The starting design is an antibody Fv that sits across helices and neighbouring loops of its target, a polyhydroxyalkanoic acid system family protein from Desulfonatronovibrio. All structures and binding effects described here are computed, and none is measured.

Target sequence: MPHASIVVKTPLNPDTVLKRIQYLADDLLKEHGTQVITLHNNLDSENPDVTLNIGGYTLHGRLFIYSGWVELNVKYPWTASIYKNKIKQEVHEILYSLLNGDT

Starting design: VH: QVQLVQSGAEVKKPGSSVKVSCKASGGGLLLDLDSWVRQAPGQGLEWMGRIRLYLGPTNYAQKFQGRVTITADKSTSTAYMELSSLRSEDTAVYYCARIVFHISPDVFDSAMAVWGQGTAVTVSS VL: DIQMTQSPSSLSASVGDRVTITCRASQSVEALVSWYQQKPGKAPKLLIYAASNLQSGVPSRFSGSGSGTDFTLTITSLQPEDFATYYCQQSYSPTWTFGQGTKVEIK

The predicted pose of the binder on its target:
């Protein structure tokens, strides 16, 4: 299954990244019934597995957290490879907003 | 079925601002992604920007950058487009549109599938 | 911004005709083109997404094709309700753009 890598710069320190994403995911679910992103509690969670909900479609990936940026690596079916850039654009917008947007 | 209802027609003076509302009814807020499009009399369609209602505006067209502000009120399912420093060239019908995703194993796209009725804005001295 | 150029600007046709409208992007937009129909005084209506996929409820006489820079909307047997203006739109870039429109008039 092919992968796409999305990189987002953020001033957040690594310890704060996961807490912020989890807080916003919980808030969106609680207040609006929307599950945009789920962090899977995979052991130490430094590089967790994630799922994104985009238009009712579940996209699976893994989050890698560095000092000054975050990489999200997502899997997509090869039959959709001509849409790779559209997938990256949508994932980038969501991840950027989660890390750098206002509350 | 989602329906988008826009605020009524407005007449504005040059240099002022206009704020058009777009209220969704019949649908949830899940994955709400809205676009704003305008059309001057006798002219084509012109994309202005879009907003992810839960997360904020995503992009503005370069032509309107600095003059357009797109916002949302999540509690009322209402999006707003504000255009400042109005000129006579801003006379147009302003539309909101709900972006719907089309995703299957071999398609990943989005398009403006549901449109509001339009709001006529006239800028005259 | 990616410029979308439609051809022709207008055309005249009769009921039953095959109509072809083209759209050219200033750079590759892959398959990320949608087509819209607009009648006077009405909001646009989505016809085609992802270059060739028919929106639900759109008659099968409408079809789309193309990838990269060159795209085509085809109406295989023009009906009275098809006299309208048609727009292509790219969703490849974060900043979306429409073509200038093609008016289809009754001959």
């Amino acid at each position: 299954m092919p992968h796409a890598s999305i990189v987002v710069k953020t001033p957040l320190n690594p310890d704060t990244v996961l807490k912020r994403i989890q807080y916003l995911a919980d808030d969106l679910l609680k207040e609006h019934g929307t599950q945009v992103i789920t962090l899977h509690n995979n052991l130490d969670s430094e590089n967790p597995d994630v799922t994104l909900n985009i238009g009712g479609y579940t996209l699976h990936g893994r989050l890698f957290i560095y000092s000054g940026w975050v990489e999200l690596n997502v899997k997509y079916p090869w039959t959709a490879s001509i849409y790779k850039n559209k997938i990256k654009q949508e994932v980038h917008e969501i991840l950027y907003s989660l890390l750098n947007g206002d509350t | 079925q989602v329906q988008l209802v826009q605020s009524g027609a407005e007449v504005k003076k040059p240099g002022s601002s206009v704020k058009v509302s777009c209220k969704a009814s019949g649908g949830g807020l899940l994955l709400d992604l809205d676009s704003w499009v305008r059309q001057a009399p006798g002219q084509g369609l012109e994309w202005m920007g879009r907003i992810r209602l839960y997360l904020g505006p995503t992009n503005y067209a370069q032509k309107f950058q600095g003059r357009v502000t797109i916002t949302a009120d999540k509690s009322t399912s209402t999006a707003y487009m504000e255009l400042s420093s109005l000129r006579s060239e801003d006379t147009a019908v302003y539309y909101c549109a709900r972006i719907v995703f089309h995703i299957s194993p071999d398609v990943f796209d989005s398009a403006m599938a549901v449109w509001g009725q339009g709001t006529a804005v006239t800028v005259s001295s | 911004d990616i410029q979308m150029t439609q051809s022709p600007s207008s055309l005249s046709a009769s009921v039953g005709d095959r109509v072809t409208i083209t759209c050219r992007a200033s750079q590759s937009v892959e398959a990320l083109v949608s087509w819209y129909q607009q009648k006077p005084g009405k909001a646009p209506k989505l016809l085609i997404y992802a270059a060739s996929n028919l929106q639900s409820g759109v008659p099968s006489r409408f079809s789309g094709s193309g990838s990269g820079t060159d795209f085509t909307l085809t109406i295989t047997s023009l009906q009275p309700e098809d006299f309208a203006t048609y727009y292509c739109q790219q969703s490849y870039s974060p900043t979306w753009t429409f073509g200038q429109g093609t008016k289809v008039e009754i001959k």

Heavy- and light-chain residues carry the prefixes H: and L:, target residues carry none, and numbering is sequential along each chain. In CDR-H2, H:Arg50 forms a salt bridge with Glu93, H:Arg52 pairs with Glu90 and Glu93, and H:Tyr54 rests against Leu28 and His32. CDR-H3 lays H:Phe101, H:Ile103 and H:Phe108 around Ile54, while the light chain meets Tyr83, Asn85 and Lys86. Each mutant is built on and compared with the template, the best design so far.

Combining H:p.Leu31Val with H:p.Ile103Thr seems to hurt predicted binding. The pose shifts: H:Val31 only grazes Lys86, whereas the leucine lay against Gly55, and H:Thr103 gives up Ile54 and Tyr57. The smaller side chains probably cover this nonpolar patch less well.

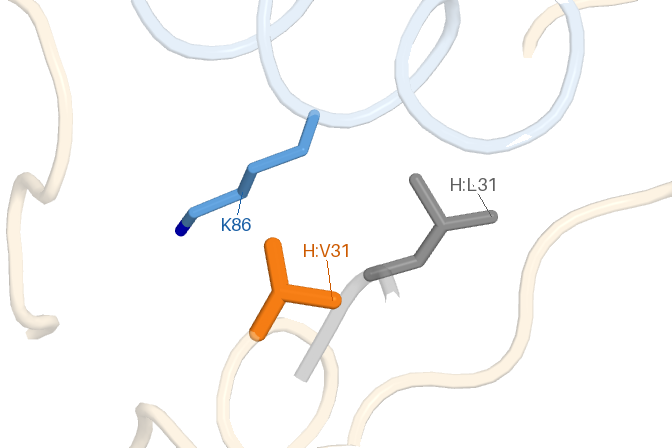
H:p.Leu31Val is shown near Lys86 with the old binder laid onto the new pose, the old side chain gray, the new one orange and the target blue. In every panel, a dashed line is a polar contact in that particular model; some don't hold up in repeat predictions, and the text doesn't count them.

The mutant with H:p.Leu30Val and H:p.Arg50Gly is predicted to perform far worse than the template. It cannot be placed reliably. H:Leu30 only brushes Thr34 in the template, so removal of the H:Arg50 salt bridge to Glu93 is the likelier cause.

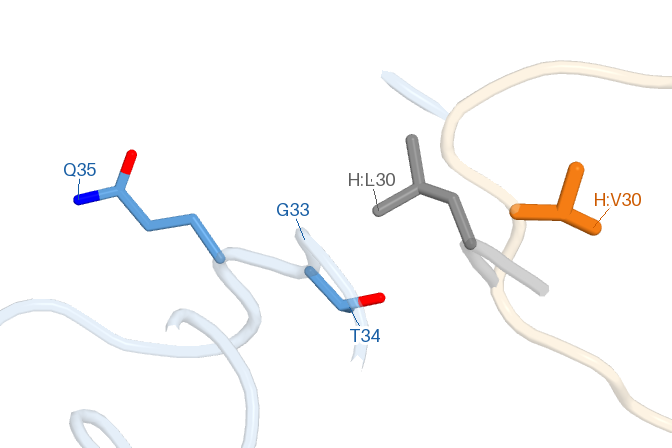
H:p.Leu30Val is laid onto the template pose beside Gly33, Thr34 and Gln35.

Under H:p.Tyr54Met and L:p.Val29Ile, modelled binding is severely impaired. No dependable pose emerges. L:Val29 has no stable target contact to lose, which points tentatively to the H:Tyr54 ring, whose flat face against Leu28 and His32 a flexible methionine may not replace.

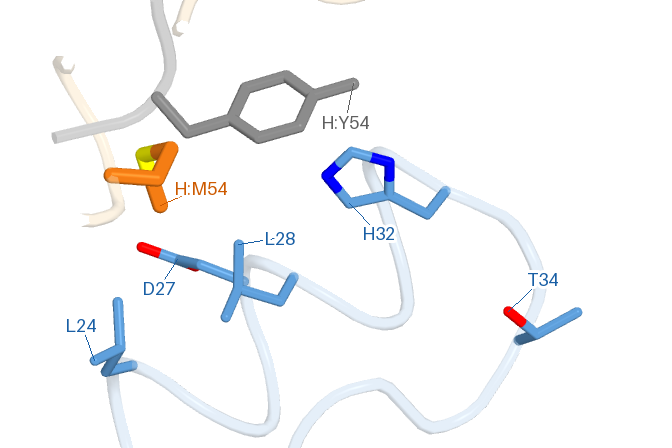
H:p.Tyr54Met is shown with Leu24, Asp27, Leu28 and His32.

With H:p.Leu30Ala and H:p.Tyr54Leu, predicted engagement fades sharply. The placement is again uncertain. Leucine keeps H:54 hydrophobic, so aromatic shape may be what Leu28 and His32 favor, although the shortening near Thr34 is not tested separately.

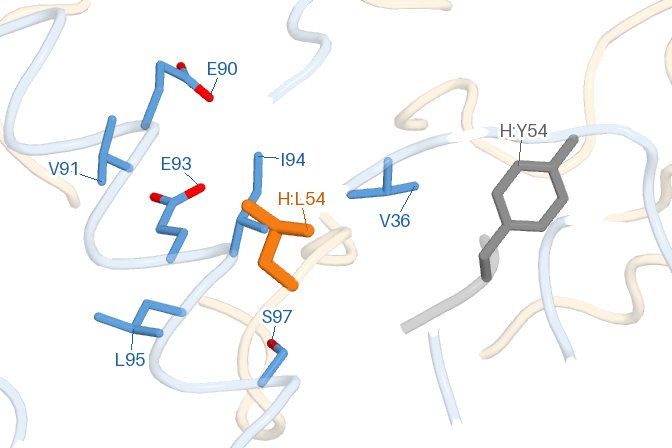
H:p.Tyr54Leu is laid onto the template pose, with Val36, Glu90, Glu93 and Ile94 drawn.

The pair H:p.Leu55Phe and H:p.Ile103Phe seems to hurt computed binding greatly. In the template, H:Leu55 lies against Ser97 and H:Ile103 against Ile54 and Tyr57. Rigid rings could crowd either site, but the mutant gives no trustworthy structure to confirm this.

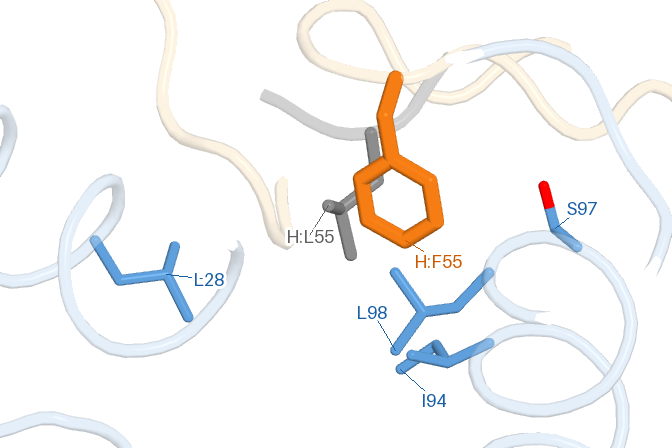
H:p.Leu55Phe is shown with Leu28, Ile94, Ser97 and Leu98.

The mutant with H:p.Arg50Asn and L:p.Ala31Ile is expected to perform worse than the template. The short, neutral asparagine loses the Glu93 salt bridge, while L:Ile31 settles against Ile82 and Tyr83, which alanine hardly reached. CDR-H1 gains packing, but H:Arg52, H:Phe101 and H:Ile103 each lose some. The added nonpolar contact apparently cannot offset these losses.

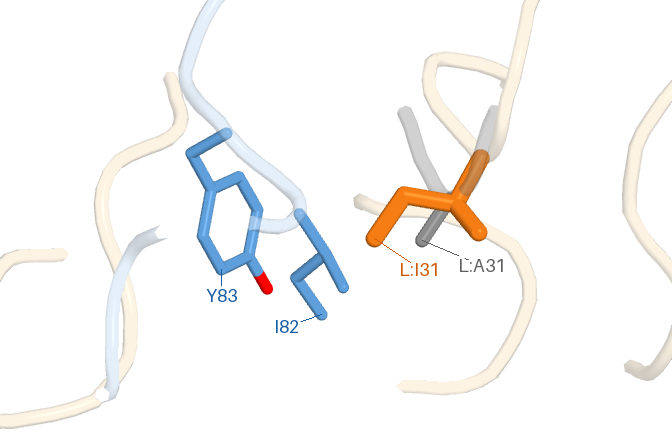
L:p.Ala31Ile is shown beside Ile82 and Tyr83.

Predicted binding under H:p.Leu30Tyr and H:p.Leu55Trp is severely impaired. H:Tyr30 makes a backbone hydrogen bond with His32, and H:Trp55 extends beyond Ser97 to Leu24 and Leu98. However, H:Tyr54 leaves His32, H:Phe101 leaves Ile54, and H:Arg50, though now paired with Glu90, approaches the positive Lys86. The extra bulk plausibly disturbs the surrounding interface.

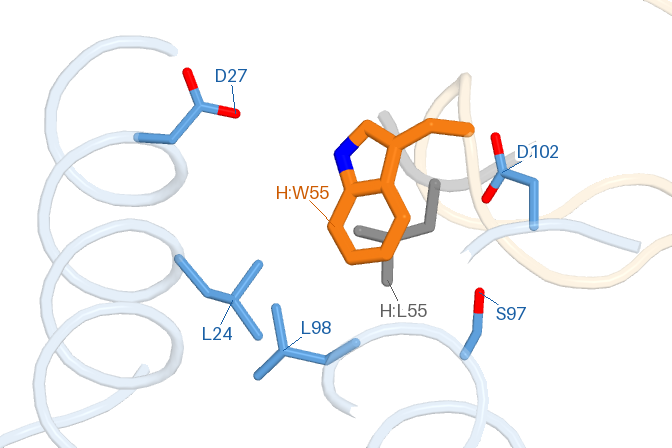
H:p.Leu55Trp is shown near Leu24, Ser97 and Leu98, with the old binder laid onto the new pose.

With H:p.Leu31Phe and H:p.Asp106Phe, modelled engagement drops steeply. The original residues lie against Gly55 and Thr79, respectively, and these loop surfaces may lack room for a phenyl ring. The mutant has no credible pose, so the cause remains open.

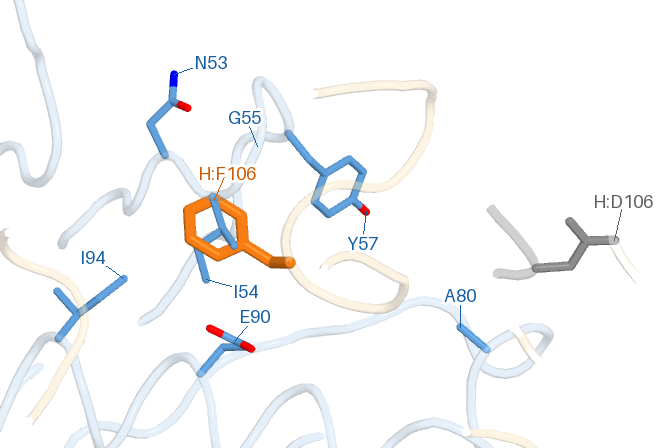
H:p.Asp106Phe is laid onto the template pose, with Ile54, Gly55, Tyr57 and Ala80 drawn.

Together, H:p.Pro105Val and L:p.Leu32Tyr seem to hurt predicted binding badly. The new contacts cannot be assigned. Proline may hold CDR-H3 in shape for its backbone hydrogen bond with Thr79, and tyrosine may be too large where L:Leu32 meets Tyr83 and Lys86.

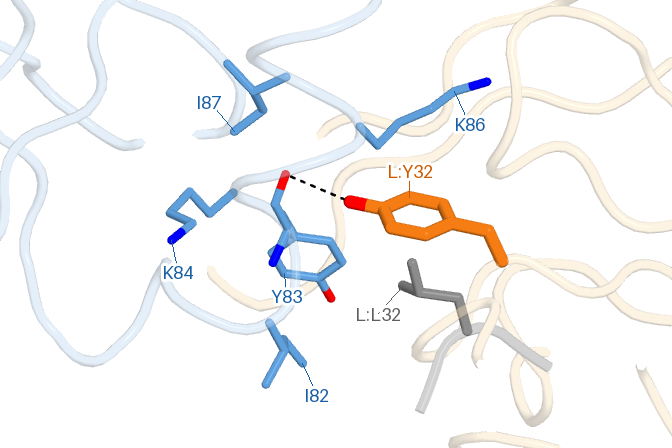
L:p.Leu32Tyr is shown with Ile82, Tyr83, Lys86 and Ile87.

The mutant with L:p.Leu32Asp and L:p.Trp96Glu is computed to perform far worse than the template. Although both positions lie near the positive Lys86, the acidic pair yields no reliable complex. Losing the leucine's packing against Tyr83 and Lys86, and stripping water from carboxylates, may outweigh any attraction.

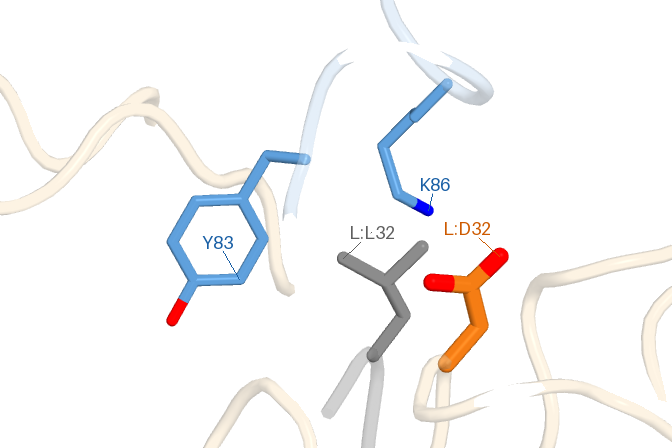
L:p.Leu32Asp is shown beside Tyr83 and Lys86.

Under H:p.Leu30Ala and L:p.Tyr92Phe, predicted binding is improved, and this mutant becomes the template. Direct contacts are light: H:Ala30 grazes His32 instead of Thr34, and L:Phe92 skims Asn85 and Gln89 where tyrosine rested on Asn85. The benefit may be indirect, since H:Arg52 adds packing against Glu93, H:Tyr54 hydrogen-bonds to Asp27 and H:Leu55 reaches Leu24. Alanine's tolerance here also suggests that H:p.Tyr54Leu drove the earlier loss.

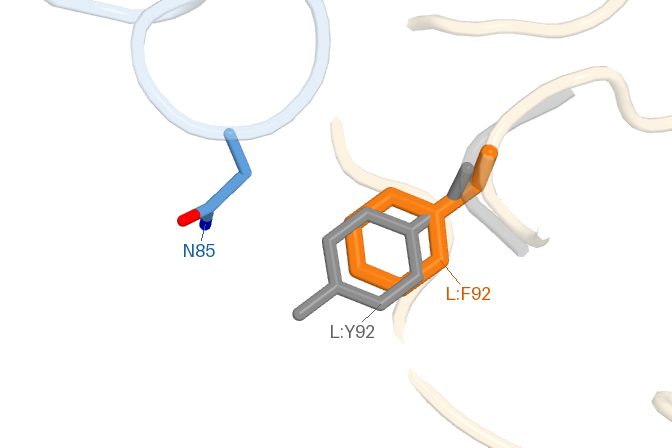
L:p.Tyr92Phe is shown beside Asn85.

Adding H:p.His102Phe and L:p.Thr95Leu seems to help modelled binding, and both are carried forward. Neither position holds a lasting target contact before or after, and elsewhere H:Lys74 parts from Glu31. The contacts do not explain the gain.

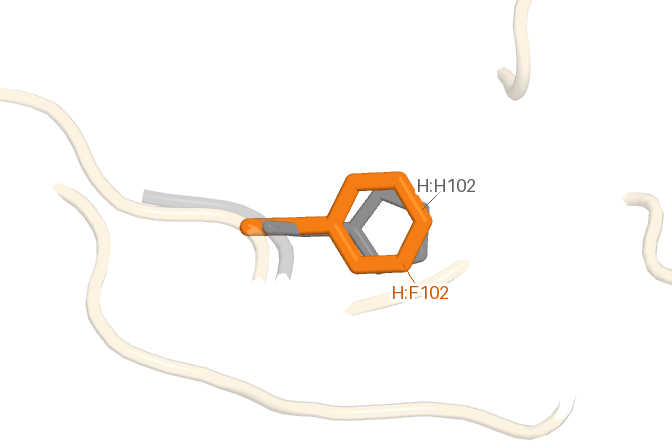
H:p.His102Phe is shown with no target residue close enough to draw.

The mutant with H:p.Phe108Leu and L:p.Pro94Ala is predicted to perform far worse than the template. Its position on the target is unresolved. H:Phe108 normally sits among Ile54, Tyr83, Lys86, Ile87 and Glu90, a pocket that leucine probably underfills. Losing the proline against Gln89 may also contribute.

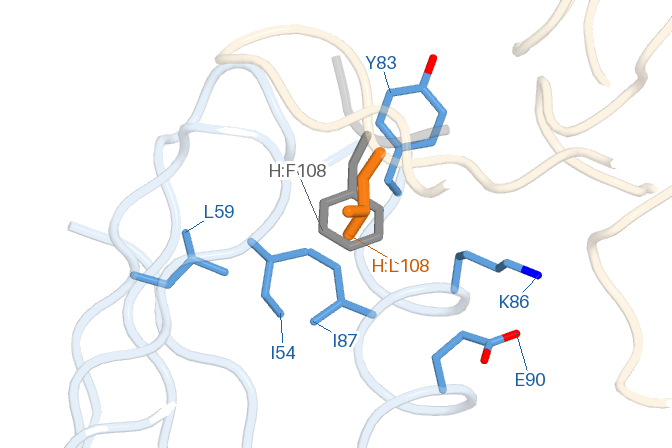
H:p.Phe108Leu is shown among Ile54, Leu59, Tyr83, Lys86, Ile87 and Glu90.

With H:p.Leu29Asp and L:p.Trp96Asn, predicted engagement intensifies, making this mutant the template. H:Asp29 trades a glancing contact with Thr34 for a hydrogen bond to the Gly55 backbone, a role suited to a carboxylate. L:Asn96 drops the tryptophan's marginal contact with Lys86, while H:Pro105 gains packing against Tyr57 and L:Ala50 against Tyr83. Either substitution, or both, could be responsible.

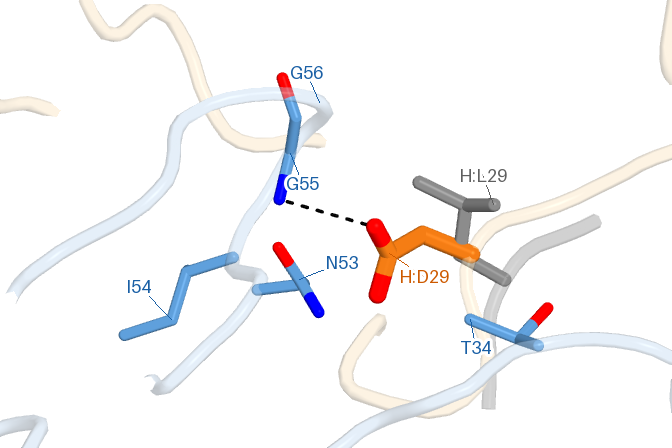
H:p.Leu29Asp is shown with Thr34, Asn53, Ile54, Gly55 and Gly56.

Computed binding under H:p.Leu31Ser and H:p.Tyr54Arg is severely impaired. In the current template H:Leu31 nestles among Val36, Ile54 and Ile94, and the small, polar serine loses these contacts. H:Arg54 still lies against Leu28 and His32, but the hydrogen bonds from H:Asp29 to Gly55 and from L:Phe92 to Gln89 disappear. Vacating the hydrophobic patch is a plausible cause, though the arginine may share responsibility.

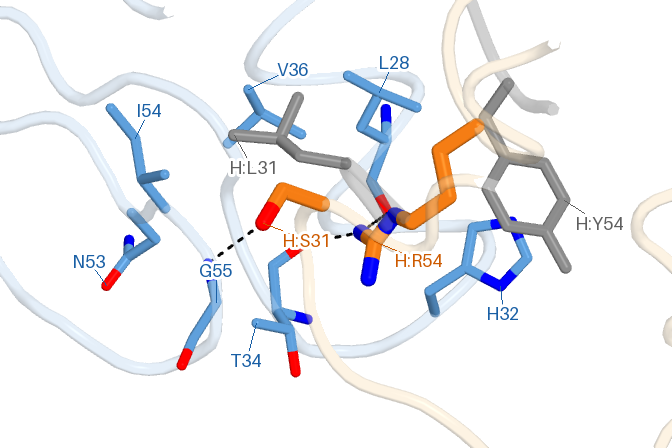
H:p.Tyr54Arg and H:p.Leu31Ser are shown with Leu28, His32, Val36 and Ile54.

With H:p.Leu55His and H:p.Phe101Asp, engagement is expected to fade sharply. No convincing pose is found. In the template, H:Leu55 covers Ile94 and Ser97, and H:Phe101 covers Ile54 and Glu90. Polar replacements probably suit the isoleucines poorly, and aspartate may repel Glu90.

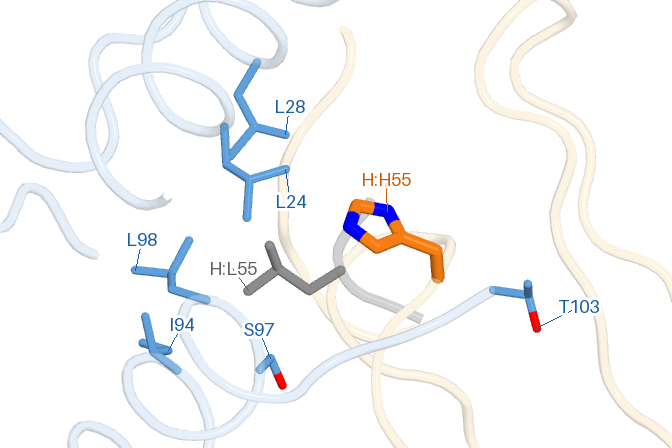
H:p.Leu55His is laid onto the template pose near Leu24, Leu28, Ile94 and Ser97.

The best design overall carries H:p.Leu29Asp, H:p.Leu30Ala, H:p.His102Phe, L:p.Tyr92Phe, L:p.Thr95Leu and L:p.Trp96Asn. It is predicted to bind far better than the starting design, and its interface is modelled with confidence.

Final design: VH: QVQLVQSGAEVKKPGSSVKVSCKASGGGDALDLDSWVRQAPGQGLEWMGRIRLYLGPTNYAQKFQGRVTITADKSTSTAYMELSSLRSEDTAVYYCARIVFFISPDVFDSAMAVWGQGTAVTVSS VL: DIQMTQSPSSLSASVGDRVTITCRASQSVEALVSWYQQKPGKAPKLLIYAASNLQSGVPSRFSGSGSGTDFTLTITSLQPEDFATYYCQQSFSPLNTFGQGTKVEIK

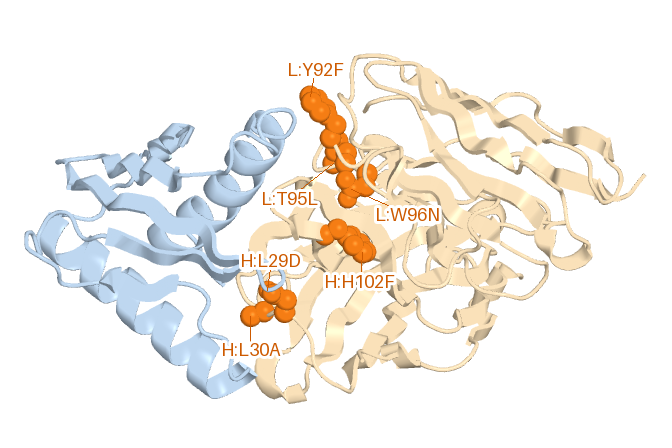
The final complex is shown with the target pale blue, the binder pale orange and the side chains that differ from the start as orange spheres.

The predictions favor a binder that covers the surface around Ile54 and Ile94 with closely fitted hydrophobic side chains: leucine at H:31 and H:55, isoleucine at H:103, and phenylalanine at H:101 and H:108. Around this core they favor arginines at H:50 and H:52 for the acidic Glu90 and Glu93 patch, tyrosine at H:54 against Leu28 and His32, proline at H:105 by Thr79, and leucine at L:32 against Tyr83 and Lys86.

Predicted gains come from more peripheral positions, in mutants that include a hydrogen-bond acceptor at H:29 and a small residue at H:30. Because substitutions come in pairs, each single-position preference is an inference. The predictions argue against removing the H:50 charge, shrinking core residues or making them polar, replacing interface leucines with bulky rings, and exchanging packing near Lys86 for acidic side chains.